Editing a nanobody against a helical site on an ABC transporter ATPase

A helical surface that mixes greasy methionine, valine and leucine with polar glutamine and threonine poses a double problem. A binder has to shield the nonpolar side chains from water while leaving the polar ones with hydrogen-bond partners. Here that surface belongs to an ABC transporter ATPase from Cytophagales, possibly a single domain of it, and the binder is a nanobody.

Target sequence: MHVSFDQLPDTARLWVYQANRAFSPAEQQTLTVMLTQFCEQWAAHSQPLQASFRLVHDQFIVLAVDERYHAASGCSIDASVQVIRQLEQQLGISLLDRSQVAYLTDEGVQLVSLANAKALVTDGVIQPETPVFNNAVASLGDWRTSWEIPASQSWMKRFFASRSVV

Starting nanobody: EVQVVESGGGLVQPGGSLRLSCAASGFDFSDLLSAMGWYRQAPGNQHERVAIIKFFGFTKYPDSVKGRFTISRDNAKNTGYLQMNSLKSEDTAVYYCATEKYITPDEVEAYWGQGTQVTVSS

Predicted complex (target, then binder):
Amino acid sequence: MHVSFDQLPDTARLWVYQANRAFSPAEQQTLTVMLTQFCEQWAAHSQPLQASFRLVHDQFIVLAVDERYHAASGCSIDASVQVIRQLEQQLGISLLDRSQVAYLTDEGVQLVSLANAKALVTDGVIQPETPVFNNAVASLGDWRTSWEIPASQSWMKRFFASRSVV
Amino acid sequence: EVQVVESGGGLVQPGGSLRLSCAASGFDFSDLLSAMGWYRQAPGNQHERVAIIKFFGFTKYPDSVKGRFTISRDNAKNTGYLQMNSLKSEDTAVYYCATEKYITPDEVEAYWGQGTQVTVSS
Repeated sequence: MHVSFDQLPDTARLWVYQANRAFSPAEQQTLTVMLTQFCEQWAAHSQPLQASFRLVHDQFIVLAVDERYHAASGCSIDASVQVIRQLEQQLGISLLDRSQVAYLTDEGVQLVSLANAKALVTDGVIQPETPVFNNAVASLGDWRTSWEIPASQSWMKRFFASRSVV
Repeated sequence: EVQVVESGGGLVQPGGSLRLSCAASGFDFSDLLSAMGWYRQAPGNQHERVAIIKFFGFTKYPDSVKGRFTISRDNAKNTGYLQMNSLKSEDTAVYYCATEKYITPDEVEAYWGQGTQVTVSS
């Protein structure tokens, strides 16, 4: 059952999917139709799940379920992952690759491997206030407060301590 | 231009089976936003949707045909099907295929065939 994203509780369970590139406007419209219909039909043990989604920065899909009445099952979670895989195939994008770190610039979301992230800090590309994303957040409450955070407040904070020596 | 053609209708005895086909041209069933439905209309009645298949393969049937009718599609052949089993006299109607493309979650563009007659009588 598709519900308003803004009406979901902080306890809602959620998943963040990071795309390897930005969605075009046409792709955003396609994603909106498809994810709306999935949320309308999504169920666990024949019980409708109260679910919603959001597209963020034209590059993230956020899927959320209100589990206060009916919890998602392993099969229902597998169904959501299969929808994401179908989107990957049809749009020619990656949504399940977790090897890239995202940061936000005036030009939008940029991706870098973990191995290269320190160099971007050293070169001043990623600054202490640069937003980065913790895609491992598992509740909507944590997503609202801790998903998009300054790099200095993230796992990257150790890279900025070395910056002060210059 | 979109063209939709139904076939497979005919006369059948109660308890029998028929398989309807819906061949489309100018419409792409492999499109992520595509759906296909079967509708029927008996004389003097309104259209009744008897089956729909949406993207991701989700199907829906009214109680009047649930368990007896099965919708399917072959995207490679751009063709949809309605398998009708355990037919009853009240299933007698003109059956129409509609191909649908979603523009928004609430707005569809639909293309209809001319219909195929199904008659169930002893």

Numbering is sequential along each chain and follows no antibody scheme. However plausible they look, all structures and binding effects here are computed predictions, not measurements. Each mutant is made from the running best, initially the starting nanobody, which has no reliable placement on the target.

The first mutant is Leu32Thr + Leu33Ile + Phe55Tyr, in the binding loops CDR1 and CDR2, where no contacts can yet be assigned. The predicted verdict is reduced binding. The mutant cannot be placed reliably either, so contacts offer no explanation.

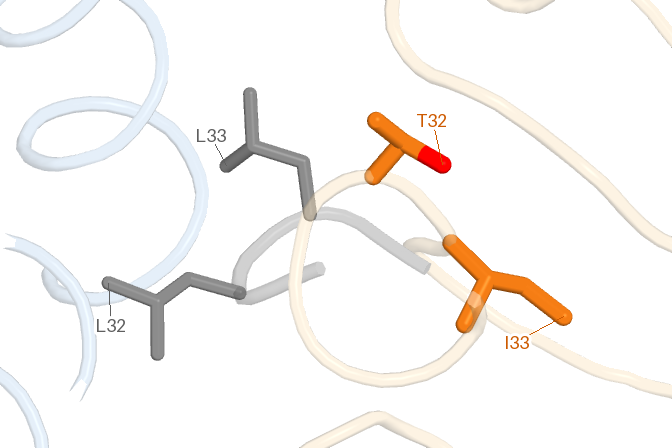
Leu32Thr + Leu33Ile, with the old binder laid onto the new pose, old side chains gray and new ones orange; target residues, blue in close-ups, are too distant to appear. In every panel, a dashed line is a polar contact in that particular model; the description keeps to bonds found in a majority of the models.

Phe58Tyr + Tyr102Gln adds a hydroxyl in CDR2 and removes a ring in CDR3. Introduced into the running best, the pair produces a computed loss in binding. The pose remains uncertain, as does the cause, and the starting design stays.

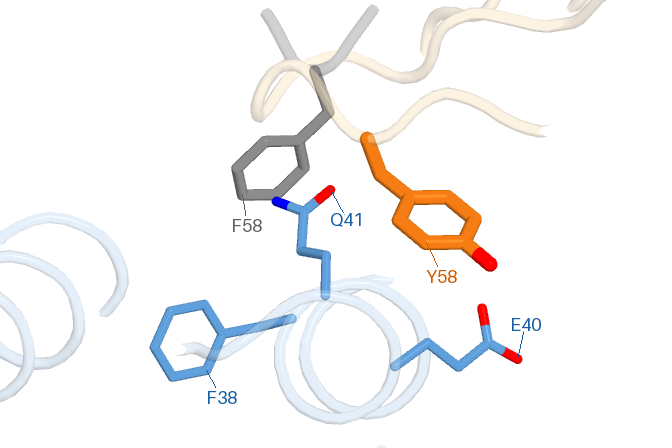
Phe58Tyr beside target Phe38, Glu40 and Gln41.

Tyr102Phe + Glu109Thr removes a hydroxyl and a negative charge from CDR3. With these edits in place, the binder is predicted to outbind the running best, and both are carried forward. A credible pose emerges, with Phe102 resting on target Val33 and Thr109 making no lasting contact. A less polar ring may suit the valine, but either edit could be responsible.

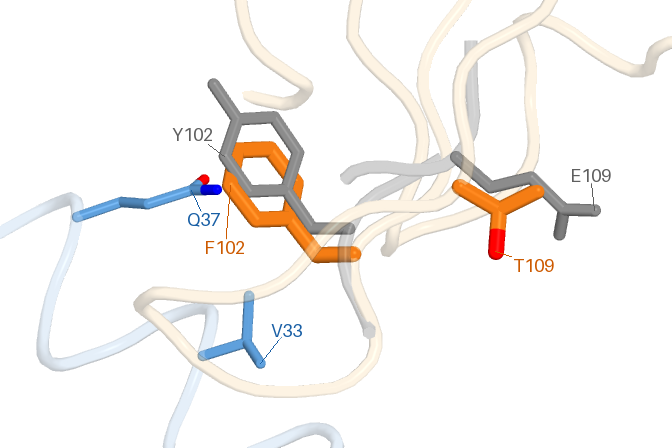
Tyr102Phe + Glu109Thr, with target Val33 and Gln37.

Next comes Leu32His + Leu33Trp + Thr59Ser. Binder Leu32 lies against target Thr30, Met34, Gln90 and Leu91, Leu33 meets target Thr30 and Val33, and Thr59 grazes target Gln41. The computed verdict is greatly reduced binding. No dependable pose remains, perhaps because polar histidine and bulky tryptophan fit poorly where the leucines cover nonpolar surface.

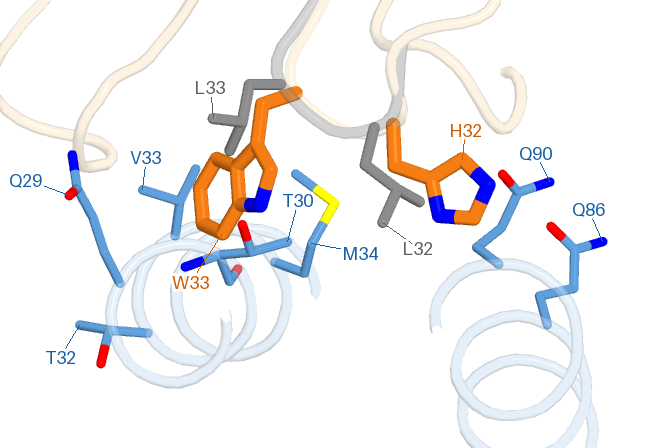
Leu32His + Leu33Trp laid onto the earlier pose, near target Thr30, Val33, Met34 and Gln90.

Lys54His + Phe55Asn + Phe58Tyr reworks CDR2. Lys54 leans on target Gln37 and forms a salt bridge with target Glu40, Phe55 touches target Met34 and Gln90, and Phe58 sits against target Gln37, Phe38 and Gln41. Together the edits produce a large predicted loss in binding. The placement becomes uncertain, and both the missing charge and the added polarity could contribute.

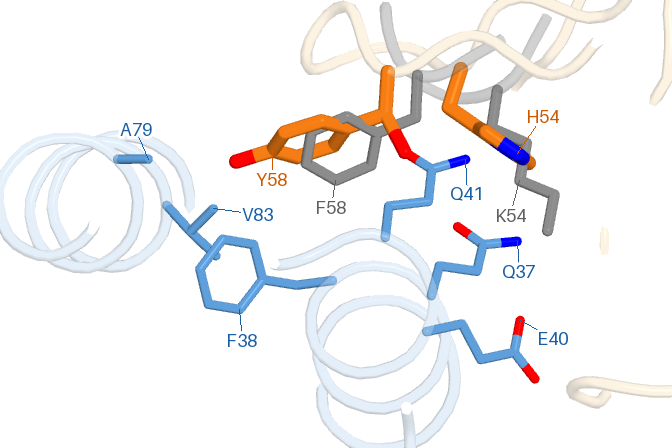
Lys54His + Phe58Tyr, with target Gln37, Phe38, Glu40 and Gln41.

Lys60Asp + Phe102Tyr + Ile103Thr alters a lysine that brushes target Gln41, the ring on target Val33, and an isoleucine whose backbone hydrogen-bonds to target Gln29. So edited, the binder is expected to underperform the running best. It has no trustworthy pose. Threonine has the same backbone groups as isoleucine, but might change how the loop presents them.

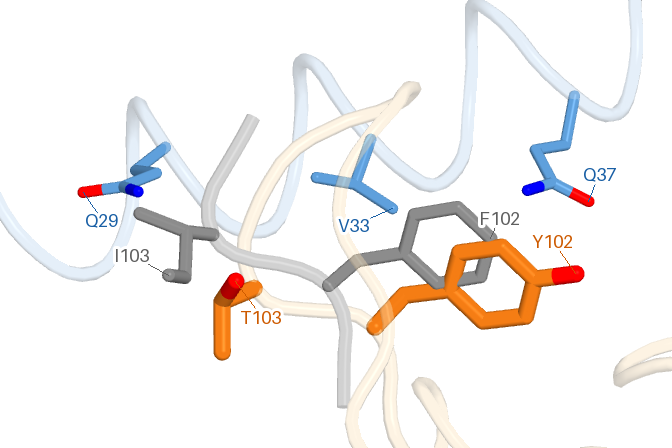
Phe102Tyr + Ile103Thr near target Gln29, Val33 and Gln37.

Lys54Arg + Phe56Leu + Ile103Val changes the salt-bridging lysine, that same isoleucine, and a ring nestled among target Met34, Val83, Gln86 and Leu87. The modelled verdict is reduced binding. Each edit preserves chemical class, so shape may matter, but without a clear pose none can be singled out.

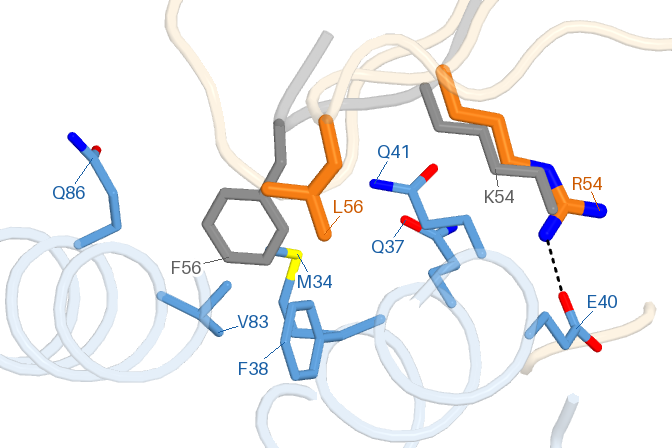
Lys54Arg + Phe56Leu, with target Met34, Gln37, Glu40 and Val83.

Phe58Leu + Thr59Leu replaces the ring against target Gln37, Phe38 and Gln41, along with the threonine skimming that last glutamine. In this running best, the pair produces a steep loss in predicted binding. The mutant cannot be positioned with confidence, leaving the loss unexplained.

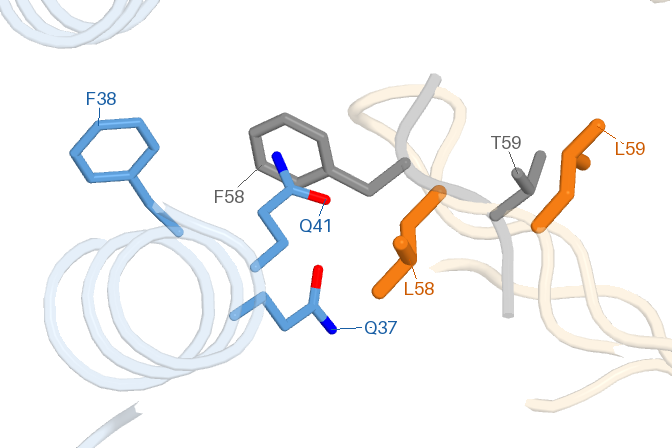
Phe58Leu + Thr59Leu beside target Gln37, Phe38 and Gln41.

Thr59Leu + Lys60Asp + Ala110Arg changes two residues that only just reach target Gln41 and an alanine with no stable contact. With these edits, the modelled binder appears to match the running best, which is retained. Leu59 still grazes target Gln41, while Asp60 and Arg110 have no steady partner. Nearby, binder Lys54 trades packing for a hydrogen bond to target Gln37, and Phe55 shifts from target Gln90 to Val33 and Gln37. The edited positions probably tolerate change because they are peripheral.

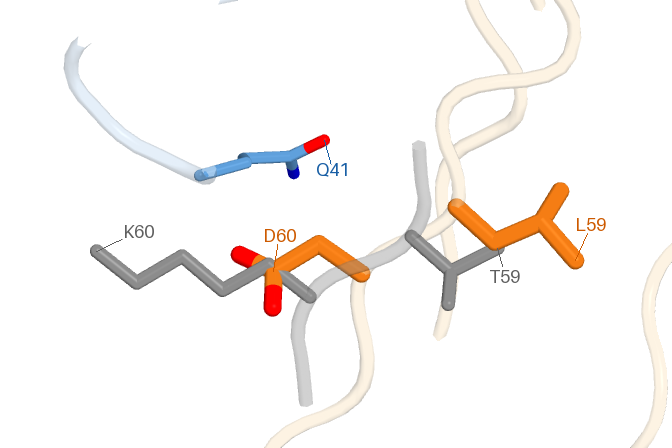
Thr59Leu + Lys60Asp beside target Gln41.

Lys54Arg + Phe55Leu + Phe102Tyr affects the salt bridge to target Glu40, the ring on target Met34 and Gln90, and the ring on target Val33. The predicted verdict is sharply reduced binding. No reliable pose survives. Both mutants carrying Arg54 fare poorly, suggesting that its broader charged group fits badly, although neither isolates it.

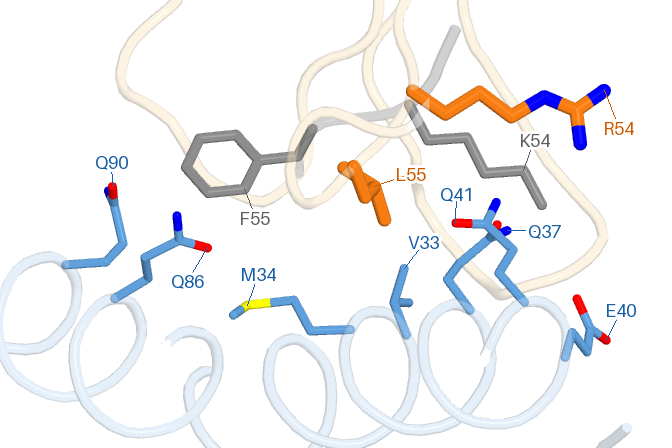
Lys54Arg + Phe55Leu, with target Met34, Gln37, Glu40 and Gln90.

Leu32Asn + Pro105Tyr replaces the leucine spanning target Thr30, Met34, Gln90 and Leu91 and a proline lying on target Val33 and Thr36. Introduced into the running best, the edits produce a large computed loss in binding. The pose is again unresolved. Asparagine may be too polar for the patch, and removing proline may loosen CDR3.

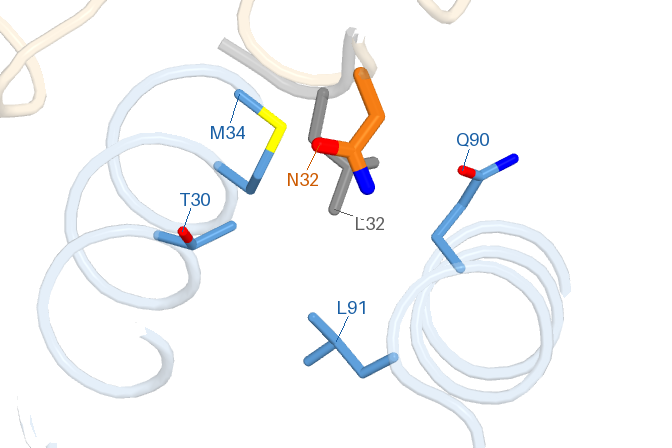
Leu32Asn laid onto the earlier pose, among target Thr30, Met34, Gln90 and Leu91.

Lys60Asp + Phe102Tyr + Ala110Arg revisits the lysine near target Gln41, the ring on target Val33 and the noncontacting alanine. This binder is predicted to match the running best, and is not kept. Tyr102 still covers target Val33, Asp60 and Arg110 make no lasting contact, and binder Leu32 loses target Leu91. This tolerance points to Ile103Thr as the likelier cause of the earlier loss with Asp60 and Tyr102. It also hints that Glu109Thr mattered in the first gain.

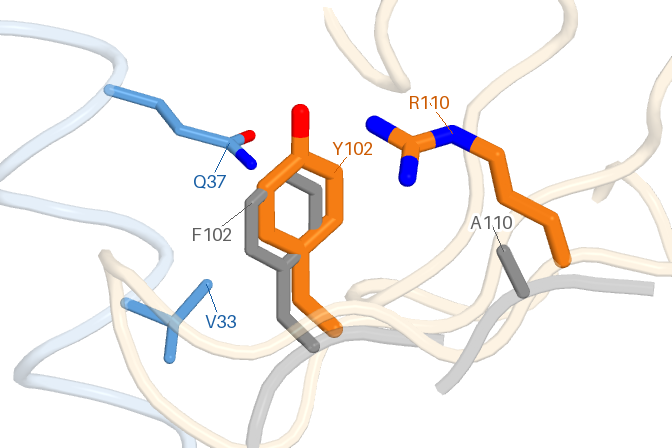
Phe102Tyr + Ala110Arg, with target Val33 and Gln37.

Phe56Leu + Thr59Leu + Glu100Leu replaces the ring among target Met34, Val83, Gln86 and Leu87, the threonine near target Gln41, and a glutamate without steady contact. The computed verdict is improved binding, making this the running best. Leu56 keeps only target Met34 and Val83, Leu59 brushes target Gln41, and Leu100 finds no stable partner, while binder Leu32 and Phe55 lose packing. These contacts do not explain the gain. Removing another CDR3 charge might help indirectly.

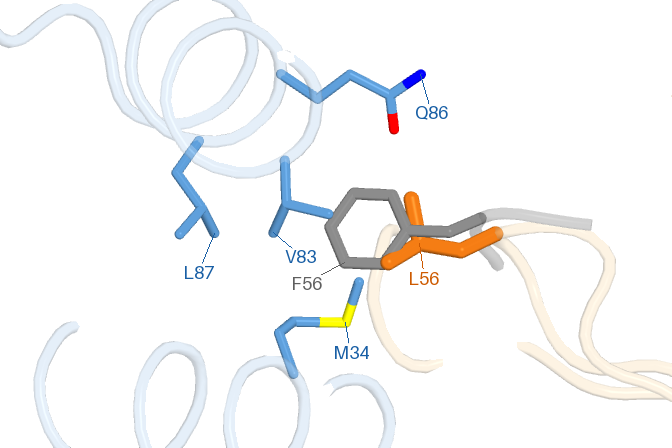
Phe56Leu among target Met34, Val83, Gln86 and Leu87.

Leu56Asn + Phe58Trp + Pro105Gln changes the leucine on target Met34 and Val83, the ring on target Gln37, Phe38 and Gln41, and the proline now on target Thr32, Val33 and Thr36. The combination produces a heavy loss in predicted binding. No convincing pose is found. Amides probably cover nonpolar surface poorly, and tryptophan may crowd the helix.

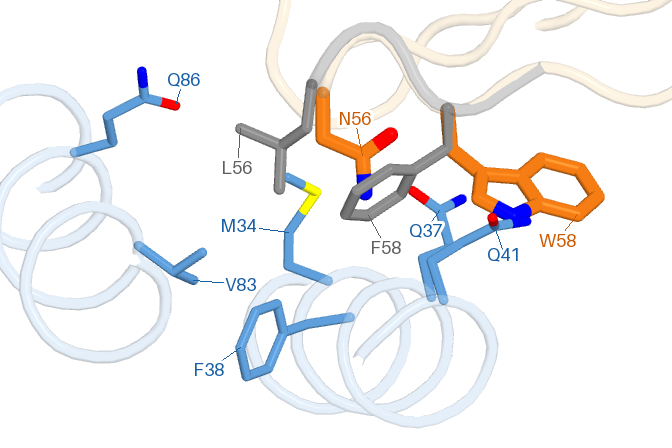
Leu56Asn + Phe58Trp laid onto the earlier pose, near target Met34, Phe38, Gln41 and Val83.

Leu56Phe + Lys60Asp + Thr104Ser alters that same leucine, the lysine grazing target Gln41, and a threonine lightly touching target Gln29 and Val33. With these in place, the modelled binder appears to match the running best, which stays. Phe56 regains target Gln86 and Leu87, while Asp60 and Ser104 remain marginal. Binder Phe55 picks up target Val33 and Met34, and Lys54 switches to hydrogen bonding with target Gln37. Added contacts need not mean stronger predicted binding.

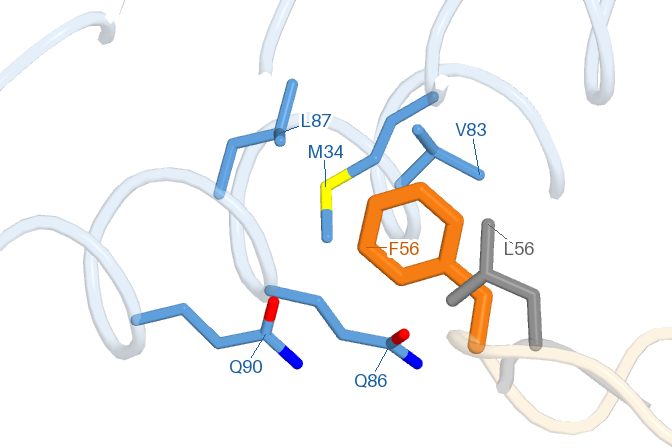
Leu56Phe among target Met34, Val83, Gln86, Leu87 and Gln90.

Leu56Phe + Phe58Leu + Lys60Asp swaps the leucine on target Met34 and Val83 with the ring on target Gln37, Phe38 and Gln41, and reverses the charge near Gln41. The predicted verdict is greatly improved binding, and the edits are kept. Phe56 now reaches target Phe38 as well as Met34, Val83, Gln86 and Leu87. Leu58 retains the old ring's partners, Asp60 stays marginal, and binder Lys54 hydrogen-bonds to target Gln37 and Gln41. A smaller residue at 58 may let its neighbours settle closer, though the previous mutant also differs at 104. Leu58 with Leu59 fares very poorly in an earlier background, so any benefit seems to depend on context.

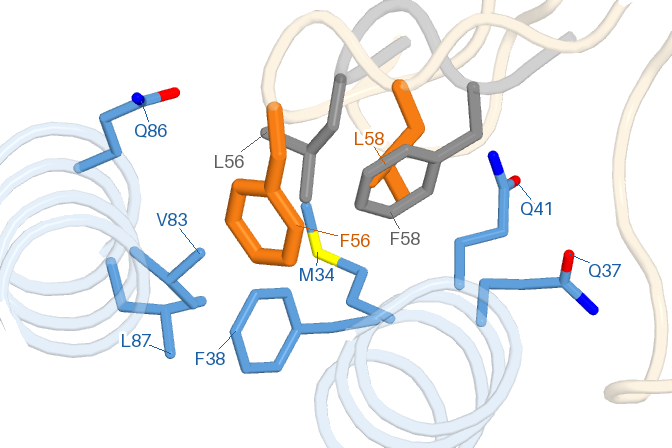
Leu56Phe + Phe58Leu, with target Met34, Gln37, Phe38, Gln41, Val83 and Leu87.

This mutant is the best overall, with a confidently modelled interface and far stronger predicted binding than the start. It carries Phe58Leu + Thr59Leu + Lys60Asp + Glu100Leu + Tyr102Phe + Glu109Thr.

Final nanobody: EVQVVESGGGLVQPGGSLRLSCAASGFDFSDLLSAMGWYRQAPGNQHERVAIIKFFGLLDYPDSVKGRFTISRDNAKNTGYLQMNSLKSEDTAVYYCATLKFITPDEVTAYWGQGTQVTVSS

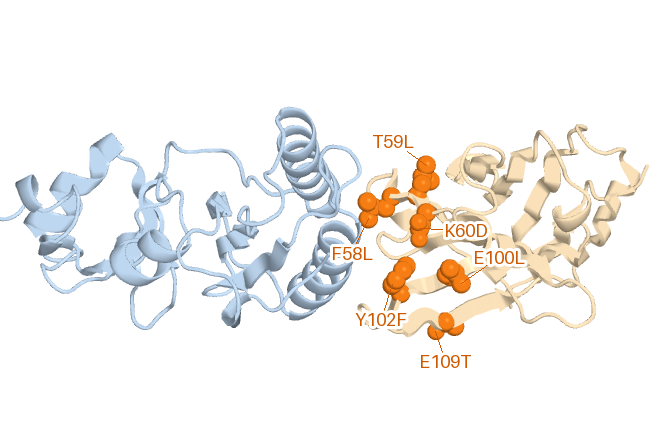
The whole final complex, target pale blue and binder pale orange, with side chains that differ from the start as orange spheres.

The predictions favor a binder that covers this target's nonpolar helical surface with all three loops. In CDR1, that means leucines at 32 and 33 over target Thr30 and Met34. In CDR2, it means Phe55 on target Val33, Met34 and Gln37, and a hydrophobic pair at 56 and 58, best as Phe56 with Leu58, around target Phe38. In CDR3, it means an aromatic ring at 102 and Pro105 on target Val33, with uncharged residues at 100 and 109 possibly helping indirectly.

The target's glutamines take hydrogen bonds from binder Lys54 and from the backbone at 59, 103 and 105, while binder positions 60, 104 and 110 appear permissive. Although the evidence comes from combined edits, the predictions favor keeping Lys54, Ile103 and Pro105, and avoiding polar side chains at 32, 55 and 56, tryptophan at 33, and anything larger than phenylalanine at 58.